Designing a minibinder against a MerR regulator

How do you grip a surface that mixes aromatic rings with a cluster of arginines? The rings and their aliphatic neighbors offer nonpolar packing, while burying the arginines usually requires charged or polar partners. That is the problem on this DNA-binding MerR transcriptional regulator from the Rhizobium/Agrobacterium group. All structures and binding outcomes here are computed, not measured.

Target: MDAFSIGEAAGRLALSPHTLRYYERAGLLDMVARNSAGRRVYTDADLHWISLLMCLRSSGMPIANMKKFSNLVRAGLSNVPDRIALLEQHRAKVVADMAALQSALTIIDGKLQRYRGISNENQIAR

Starting 65-residue binder: MKEELKEAVDEFFGEDDDEDPEDFESPENISKGVSDFLFFFLRENDAEDYAEEVFKMTIEILKER

Here is the predicted structure of the unmutated complex.
Amino acid sequence: MDAFSIGEAAGRLALSPHTLRYYERAGLLDMVARNSAGRRVYTDADLHWISLLMCLRSSGMPIANMKKFSNLVRAGLSNVPDRIALLEQHRAKVVADMAALQSALTIIDGKLQRYRGISNENQIAR
Amino acid sequence: MKEELKEAVDEFFGEDDDEDPEDFESPENISKGVSDFLFFFLRENDAEDYAEEVFKMTIEILKER
């Protein structure tokens, strides 16, 4: 079982130490253990949990919903249906975002095809 | 928007937490902290179109702390 300083944890997660401290104060992360010098000590379990939070954040979950999810996890297993409902709502958002990106790609491809056609016509008309 | 931004900056960066001081003072960590904060703030407020203005105001708020 590895123990990580805040600098080491931040480096491994590609986050700032400010972000890790904010996660703890905002209730997104359980209180992090402290060593005898009073410095934060992160465990592998902490890093795994933070990695999950990073996934939710990068896929567009609002902070308020991340706090709600964290609170549900902290409260124990009686609320698993509520956790499922929250993640299903987020899943639907992710699916919609994927569809929007695919539509944008289709539009971009159409523009490229048209512009390449105009370029060929200008060469012929020379 | 400026007063909401100041509250958010104060919440994110907080007051000093003296348990881990050396990890917070490097220019690299401060820069990454600002980047992380802007990502959160712009998205939460649908303000991505104002990213440059929000960035400049954030820096001014941090300089005054």
């Amino acid at each position: 079982m590895d123990a990580f300083s805040i600098g080491e944890a931040a480096g491994r997660l590609a986050l700032s130490p400010h972000t890790l401290r904010y996660y703890e104060r905002a209730g997104l992360l359980d209180m992090v253990a402290r060593n005898s010098a009073g410095r934060r000590v992160y465990t592998d379990a902490d890093l795994h949990w933070i990695s999950l939070l990073m996934c939710l954040r990068s896929s567009g979950m609002p902070i308020a919903n991340m706090k709600k999810f964290s609170n549900l996890v902290r409260a124990g297993l009686s609320n698993v249906p509520d956790r499922i409902a929250l993640l299903e709502q987020h899943r639907a958002k992710v699916v919609a975002d994927m569809a929007a990106l695919q539509s944008a790609l289709t539009i971009i491809d159409g523009k490229l095809q048209r512009y390449r056609g105009i370029s060929n016509e200008n060469q012929i008309a020379r | 928007m400026k007063e909401e931004l100041k509250e958010a900056v104060d919440e994110f960066f907080g007051e000093d937490d003296d348990e881990d001081p050396e990890d917070f003072e490097s220019p690299e960590n401060i820069s990454k902290g600002v980047s992380d904060f802007l990502f959160f703030f712009l998205r939460e407020n649908d303000a991505e179109d104002y990213a440059e203005e929000v960035f400049k105001m954030t820096i001014e708020i941090l300089k005054e702390r």

The binder initially sets Phe12, Phe13 and Phe24 around target His18, with Phe40 against target Tyr23 and Ile63, and an acidic loop near the arginines. Every swap is in the binder, and each variant is compared with the parent sequence, meaning the best design so far.

According to the structural model, F12E+D23G+F24L decreases binding. No reliable pose emerges. Binder Phe12 and Phe24 both cover target His18 in the parent sequence, so losing their rings is a plausible cause, though no swap is isolated.

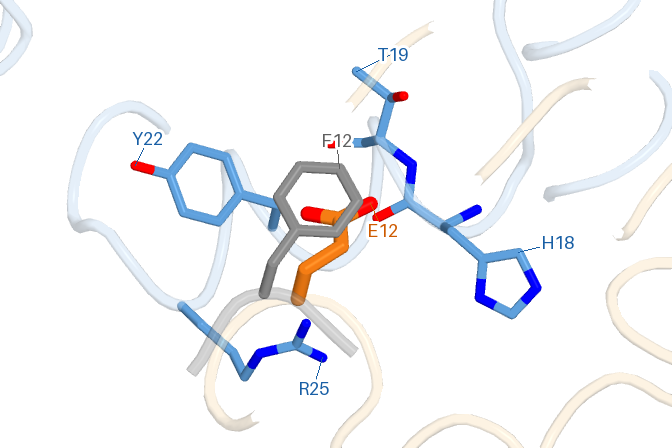
F12E beside target His18, Thr19, Tyr22 and Arg25, with the old side chain gray, the new one orange and target residues blue. These views use one predicted model apiece and draw its polar contacts as dashes; some don't hold up in repeat predictions, and the text doesn't count them.

The predicted effect of E15L is that binding stays about the same. Glutamate and leucine both only graze target Arg21, which suggests this loop side chain matters little. The parent sequence stays.

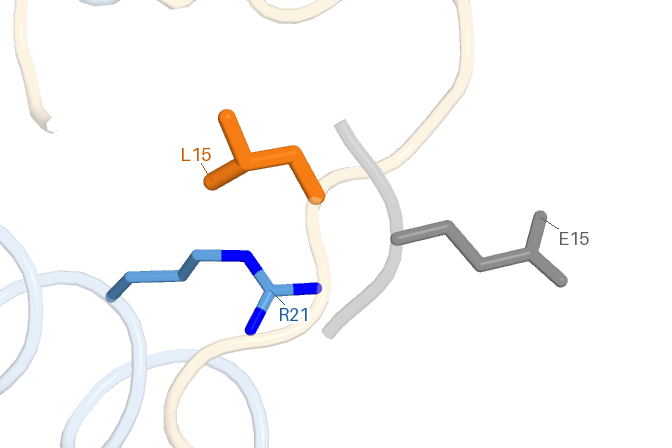
E15L near target Arg21, with the old binder overlaid on the new pose.

For predicted binding, D16Q is inconsequential and is not kept. Binder Asp16 only brushes target Arg21, and glutamine finds no lasting partner. Elsewhere, new polar contacts may offset lost packing on target Ile6.

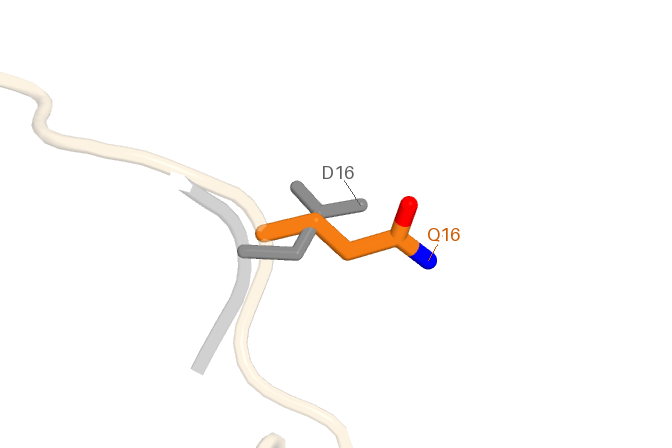
D16Q, with no target residue close enough to draw.

In the model, D16E+E19G+R43Q increases binding. The longer binder Glu16 packs against target Arg21 and forms a salt bridge with Arg40, while binder Gly19 gives up a bridge to target Arg34. Binder Gln43 trades a hydrogen bond to the target's Arg57 backbone for one to the Ile63 backbone, and rests on Pro62 and Ile63. A neutral amide may suit this positive surface better than arginine, but the credit cannot be divided. All three swaps carry forward.

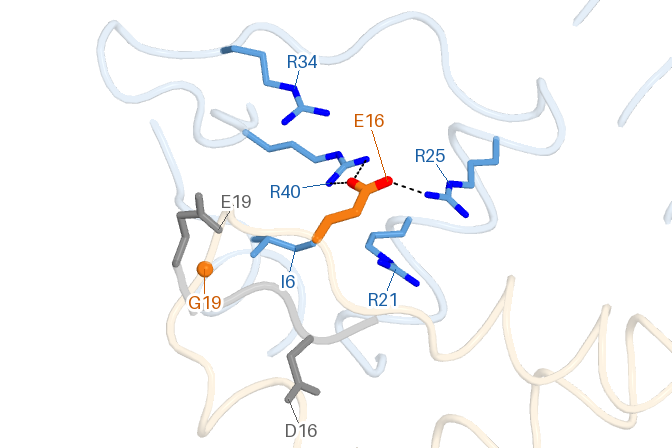
D16E and E19G among target Ile6, Arg21, Arg25, Arg34 and Arg40, with the old binder overlaid on the new pose.

The expected effect of G14S+D18S+G33A is much weaker binding. The variant has no dependable pose. In the parent sequence, binder Gly14 hydrogen-bonds through its backbone to target Arg21, binder Asp18 pairs with target Arg34 and Arg40, and binder Gly33 lies close to target Ser16. Lost charge or lost flexibility could be responsible in this particular background.

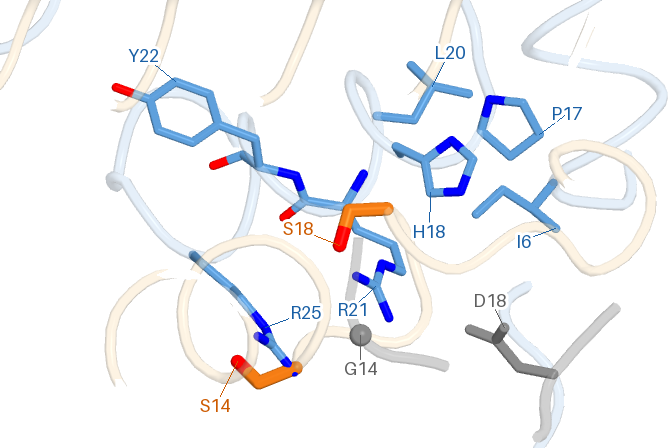
D18S and G14S overlaid on the earlier pose, near target residues including His18, Arg21 and Arg25.

D23Y+F39M is predicted to benefit binding. Where binder Asp23 hardly reaches the target, tyrosine lies across target Ile6, Gly7 and Pro17, a nonpolar patch well suited to a flat ring. Binder Met39 retains the phenylalanine's packing on target Arg57 and Ile63. The tyrosine makes the more visible change, though it is not tested alone. Both swaps join the parent sequence.

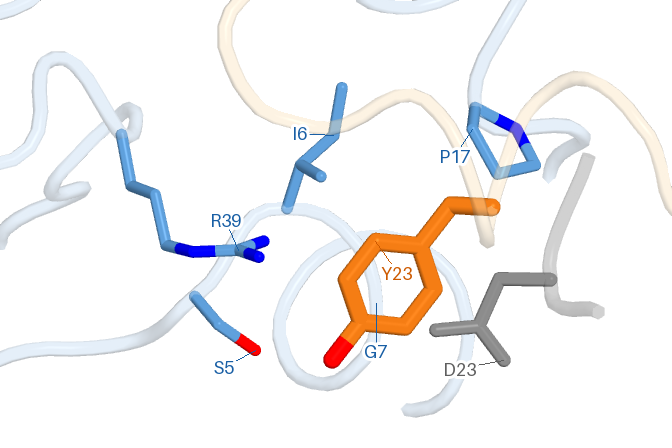
D23Y beside target Ser5, Ile6, Gly7, Pro17 and Arg39.

The structural model has G33D+M39A decreasing binding. Binder Asp33 gains a hydrogen bond to target Ser16 and contact with His18, but binder Ala39 is too short to replace methionine against target Arg57 and Ile63. The pose shifts, and binder Phe13 leaves target His18. Crowding at one position or a gap at the other could explain the loss.

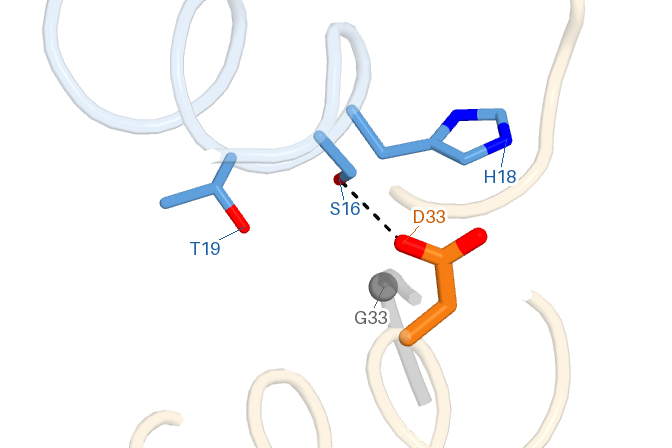
G33D beside target Ser16, His18 and Thr19.

The predicted effect of G14S+P21E+S35P is stronger binding. Binder Ser14 keeps the backbone hydrogen bond to target Arg21, and binder positions 21 and 35 have no stable target contact before or after. The effect may be indirect, since the loop rearranges its contacts: binder Asp17 takes over from Asp18 in bridging target Arg21 and Arg40. This becomes the parent sequence.

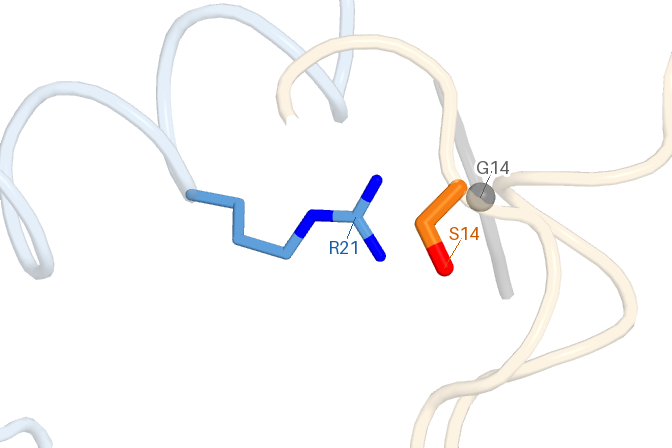
G14S next to target Arg21.

For modeled binding, I30R+E44K is very harmful. Binder Ile30 packs on target His18, and binder Glu44 hydrogen-bonds to target Tyr22 and pairs with Lys67. Neither replacement holds a contact, and the pose moves. Adding positive charge against an already positive surface probably contributes.

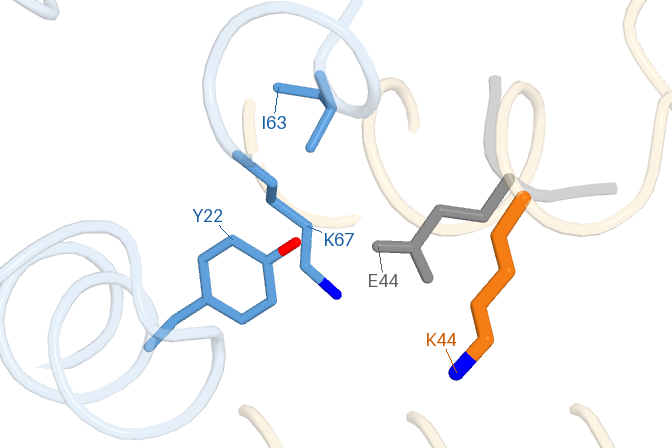
E44K near target Tyr22, Ile63 and Lys67.

According to the model, F12I+F13Y+D20E sharply decreases binding. No convincing pose remains. The swaps look conservative, but they disturb both the rings on target His18 and binder Asp20, which bridges target Arg39 and Arg40. Either region may need a precise fit.

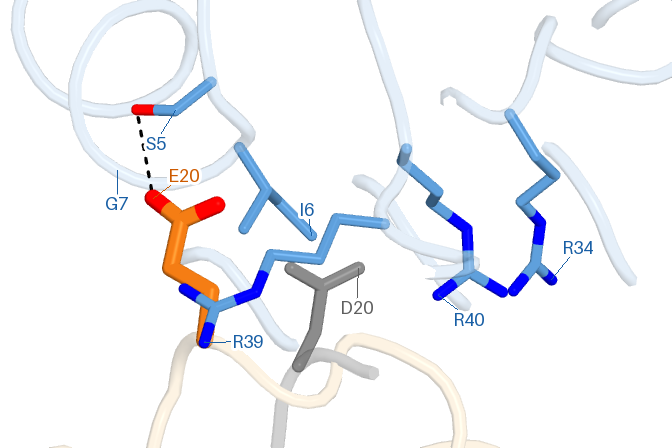
D20E among target residues including Ile6, Arg34, Arg39 and Arg40.

The expected effect of D18S is that binding gets stronger. Aspartate and serine make the same backbone hydrogen bond to target Arg34, so the contacts do not explain the gain. With binder Asp17 now handling the salt bridges, this charge may be surplus. Serine is kept, and both it and Ser14 show that a swap from an unfavorable combination can do well in another background.

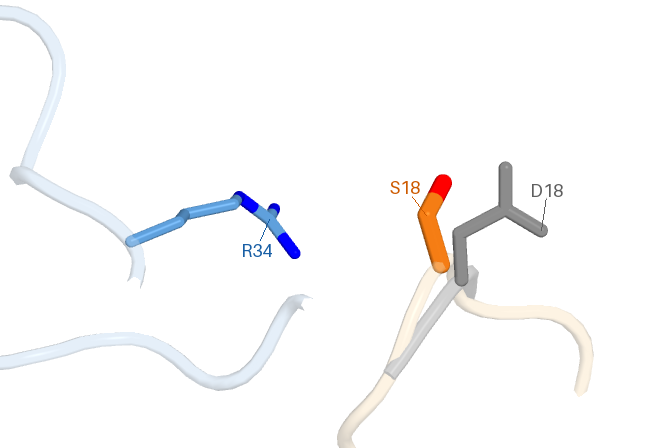
D18S next to target Arg34.

F12H+D17E+D20E is predicted to harm binding greatly. Binder His12 still meets target His18 and Tyr22 but loses Thr19. Binder Glu17 drops the aspartate's bridges to target Arg21 and Arg40, although binder Glu16 picks them up, and binder Glu20 bridges target Arg40 but no longer Arg39. The charges are preserved, so side-chain length or the more polar ring may be the trouble.

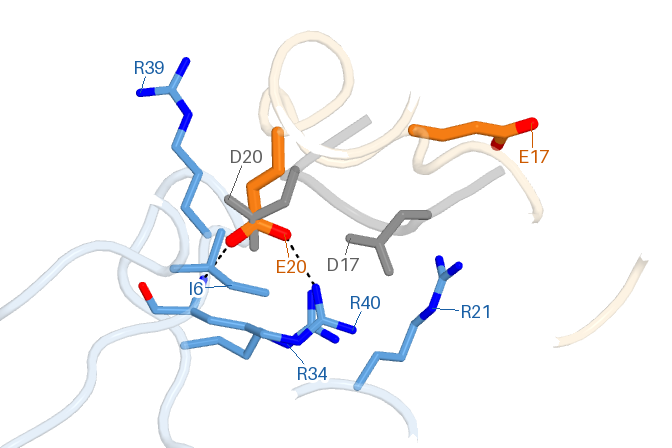
D20E and D17E among target Ile6, Arg21, Arg34, Arg39 and Arg40.

In the structural model, E7K+S26D+G33A leaves binding essentially unaffected. Binder positions 7 and 26 stay clear of the target. Binder Ala33 gains packing on target His18 while binder Phe13 loses it, perhaps an even trade. The parent sequence is unchanged.

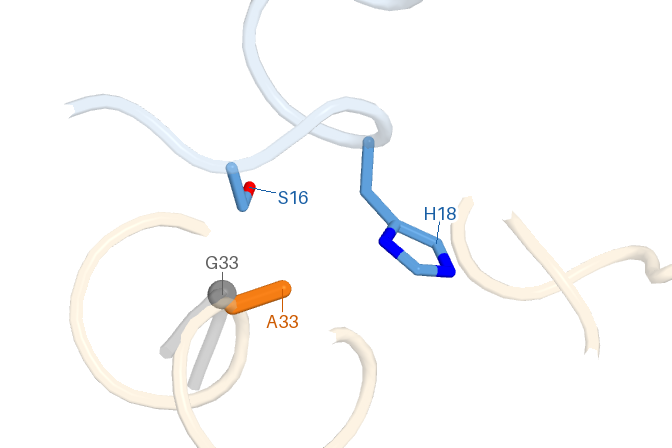
G33A beside target Ser16 and His18.

The predicted effect of F24Y+I30E+E44P is far weaker binding. The model finds no trustworthy pose. Binder Phe24 nestles among target Ile6, Pro17, His18, Arg21 and Arg40, where an added hydroxyl may not fit. The other swaps replace a nonpolar contact with a charge and put proline in a helix at the cost of the bridge to target Lys67, so all three are suspects.

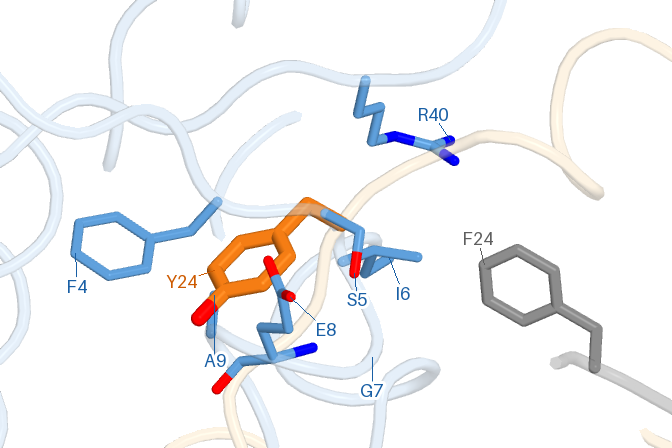
F24Y overlaid on the earlier pose, near target residues including Ile6, Gly7 and Arg40.

For computed binding, G33A+M57R is very harmful. Again the pose is unresolved. Binder Ala33 is tolerated in another variant of this same parent sequence, which points toward M57R or the combination. Binder Met57 has no persistent target contact, so arginine there might disturb the binder's own fold.

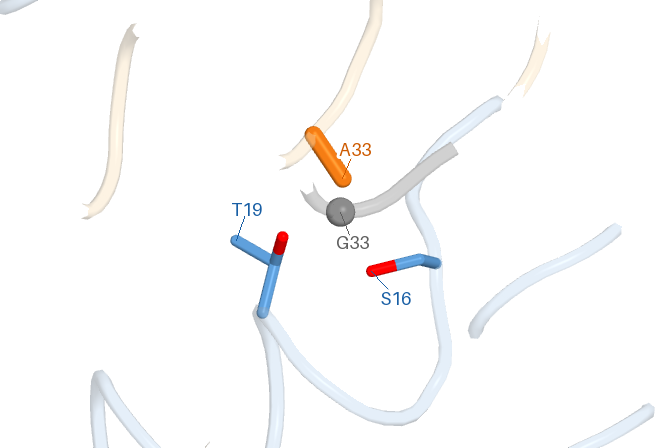
G33A beside target Ser16 and Thr19.

According to the model, F24I+F40W greatly decreases binding. No credible pose is found. Isoleucine removes the flat ring at binder position 24, while tryptophan enlarges a side chain already fitted against target Thr19, Tyr22, Tyr23 and Ile63. Shape probably matters beyond hydrophobicity, though either swap could be responsible.

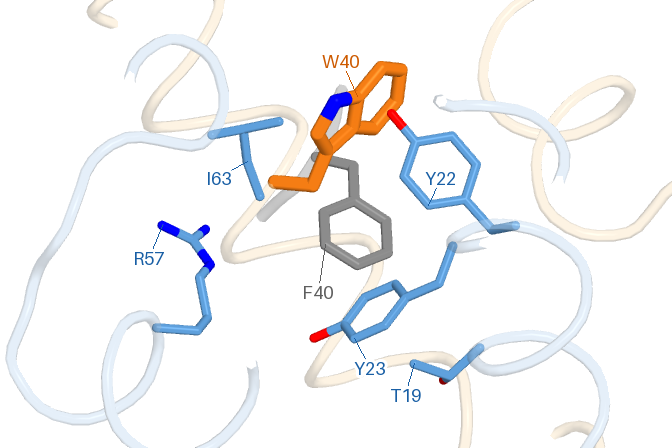
F40W among target Thr19, Tyr22, Tyr23, Arg57 and Ile63.

The best design overall carries G14S+D16E+D18S+E19G+P21E+D23Y+S35P+F39M+R43Q. It is predicted to bind far better than the start, with a confidently modeled interface.

Final binder: MKEELKEAVDEFFSEEDSGDEEYFESPENISKGVPDFLMFFLQENDAEDYAEEVFKMTIEILKER

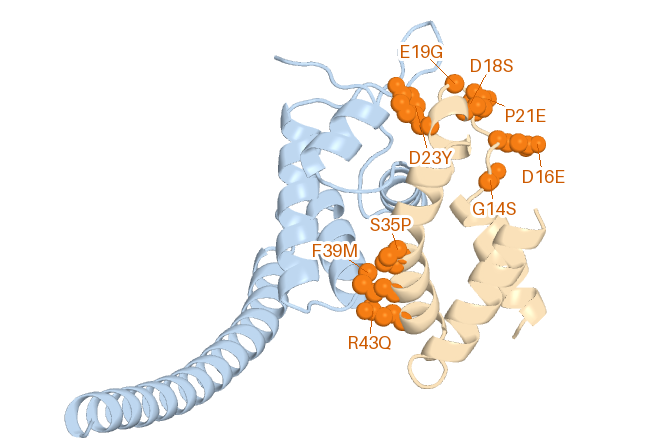
The final complex, with the target pale blue, the binder pale orange and side chains that differ from the start as orange spheres.

So what does this target want? The predictions favor a nonpolar core, with binder Phe12, Phe13, Phe24 and Ile30 around target His18 and binder Tyr23 over target Ile6, Gly7 and Pro17. Binder Met39 and Phe40 supply bulk against target Ile63 and its neighbors.

Around that core, they favor well-placed acids: short binder Asp17 and Asp20 for target Arg21, Arg39 and Arg40, binder Asp36 for target Thr19 and Arg57, and binder Glu44 for target Tyr22 and Lys67. Neutral binder Gln43 meets the target's Ile63 backbone. Binder positions 14, 18 and 19 work through backbone hydrogen bonds and carry small, uncharged residues.

The predictions argue against replacing binder Phe12, Phe24 or Phe40, lengthening Asp17 or Asp20, shrinking Met39, or putting positive charge at positions 30 and 44. Those warnings all come from combined swaps, so they identify sensitive regions more firmly than individual culprits.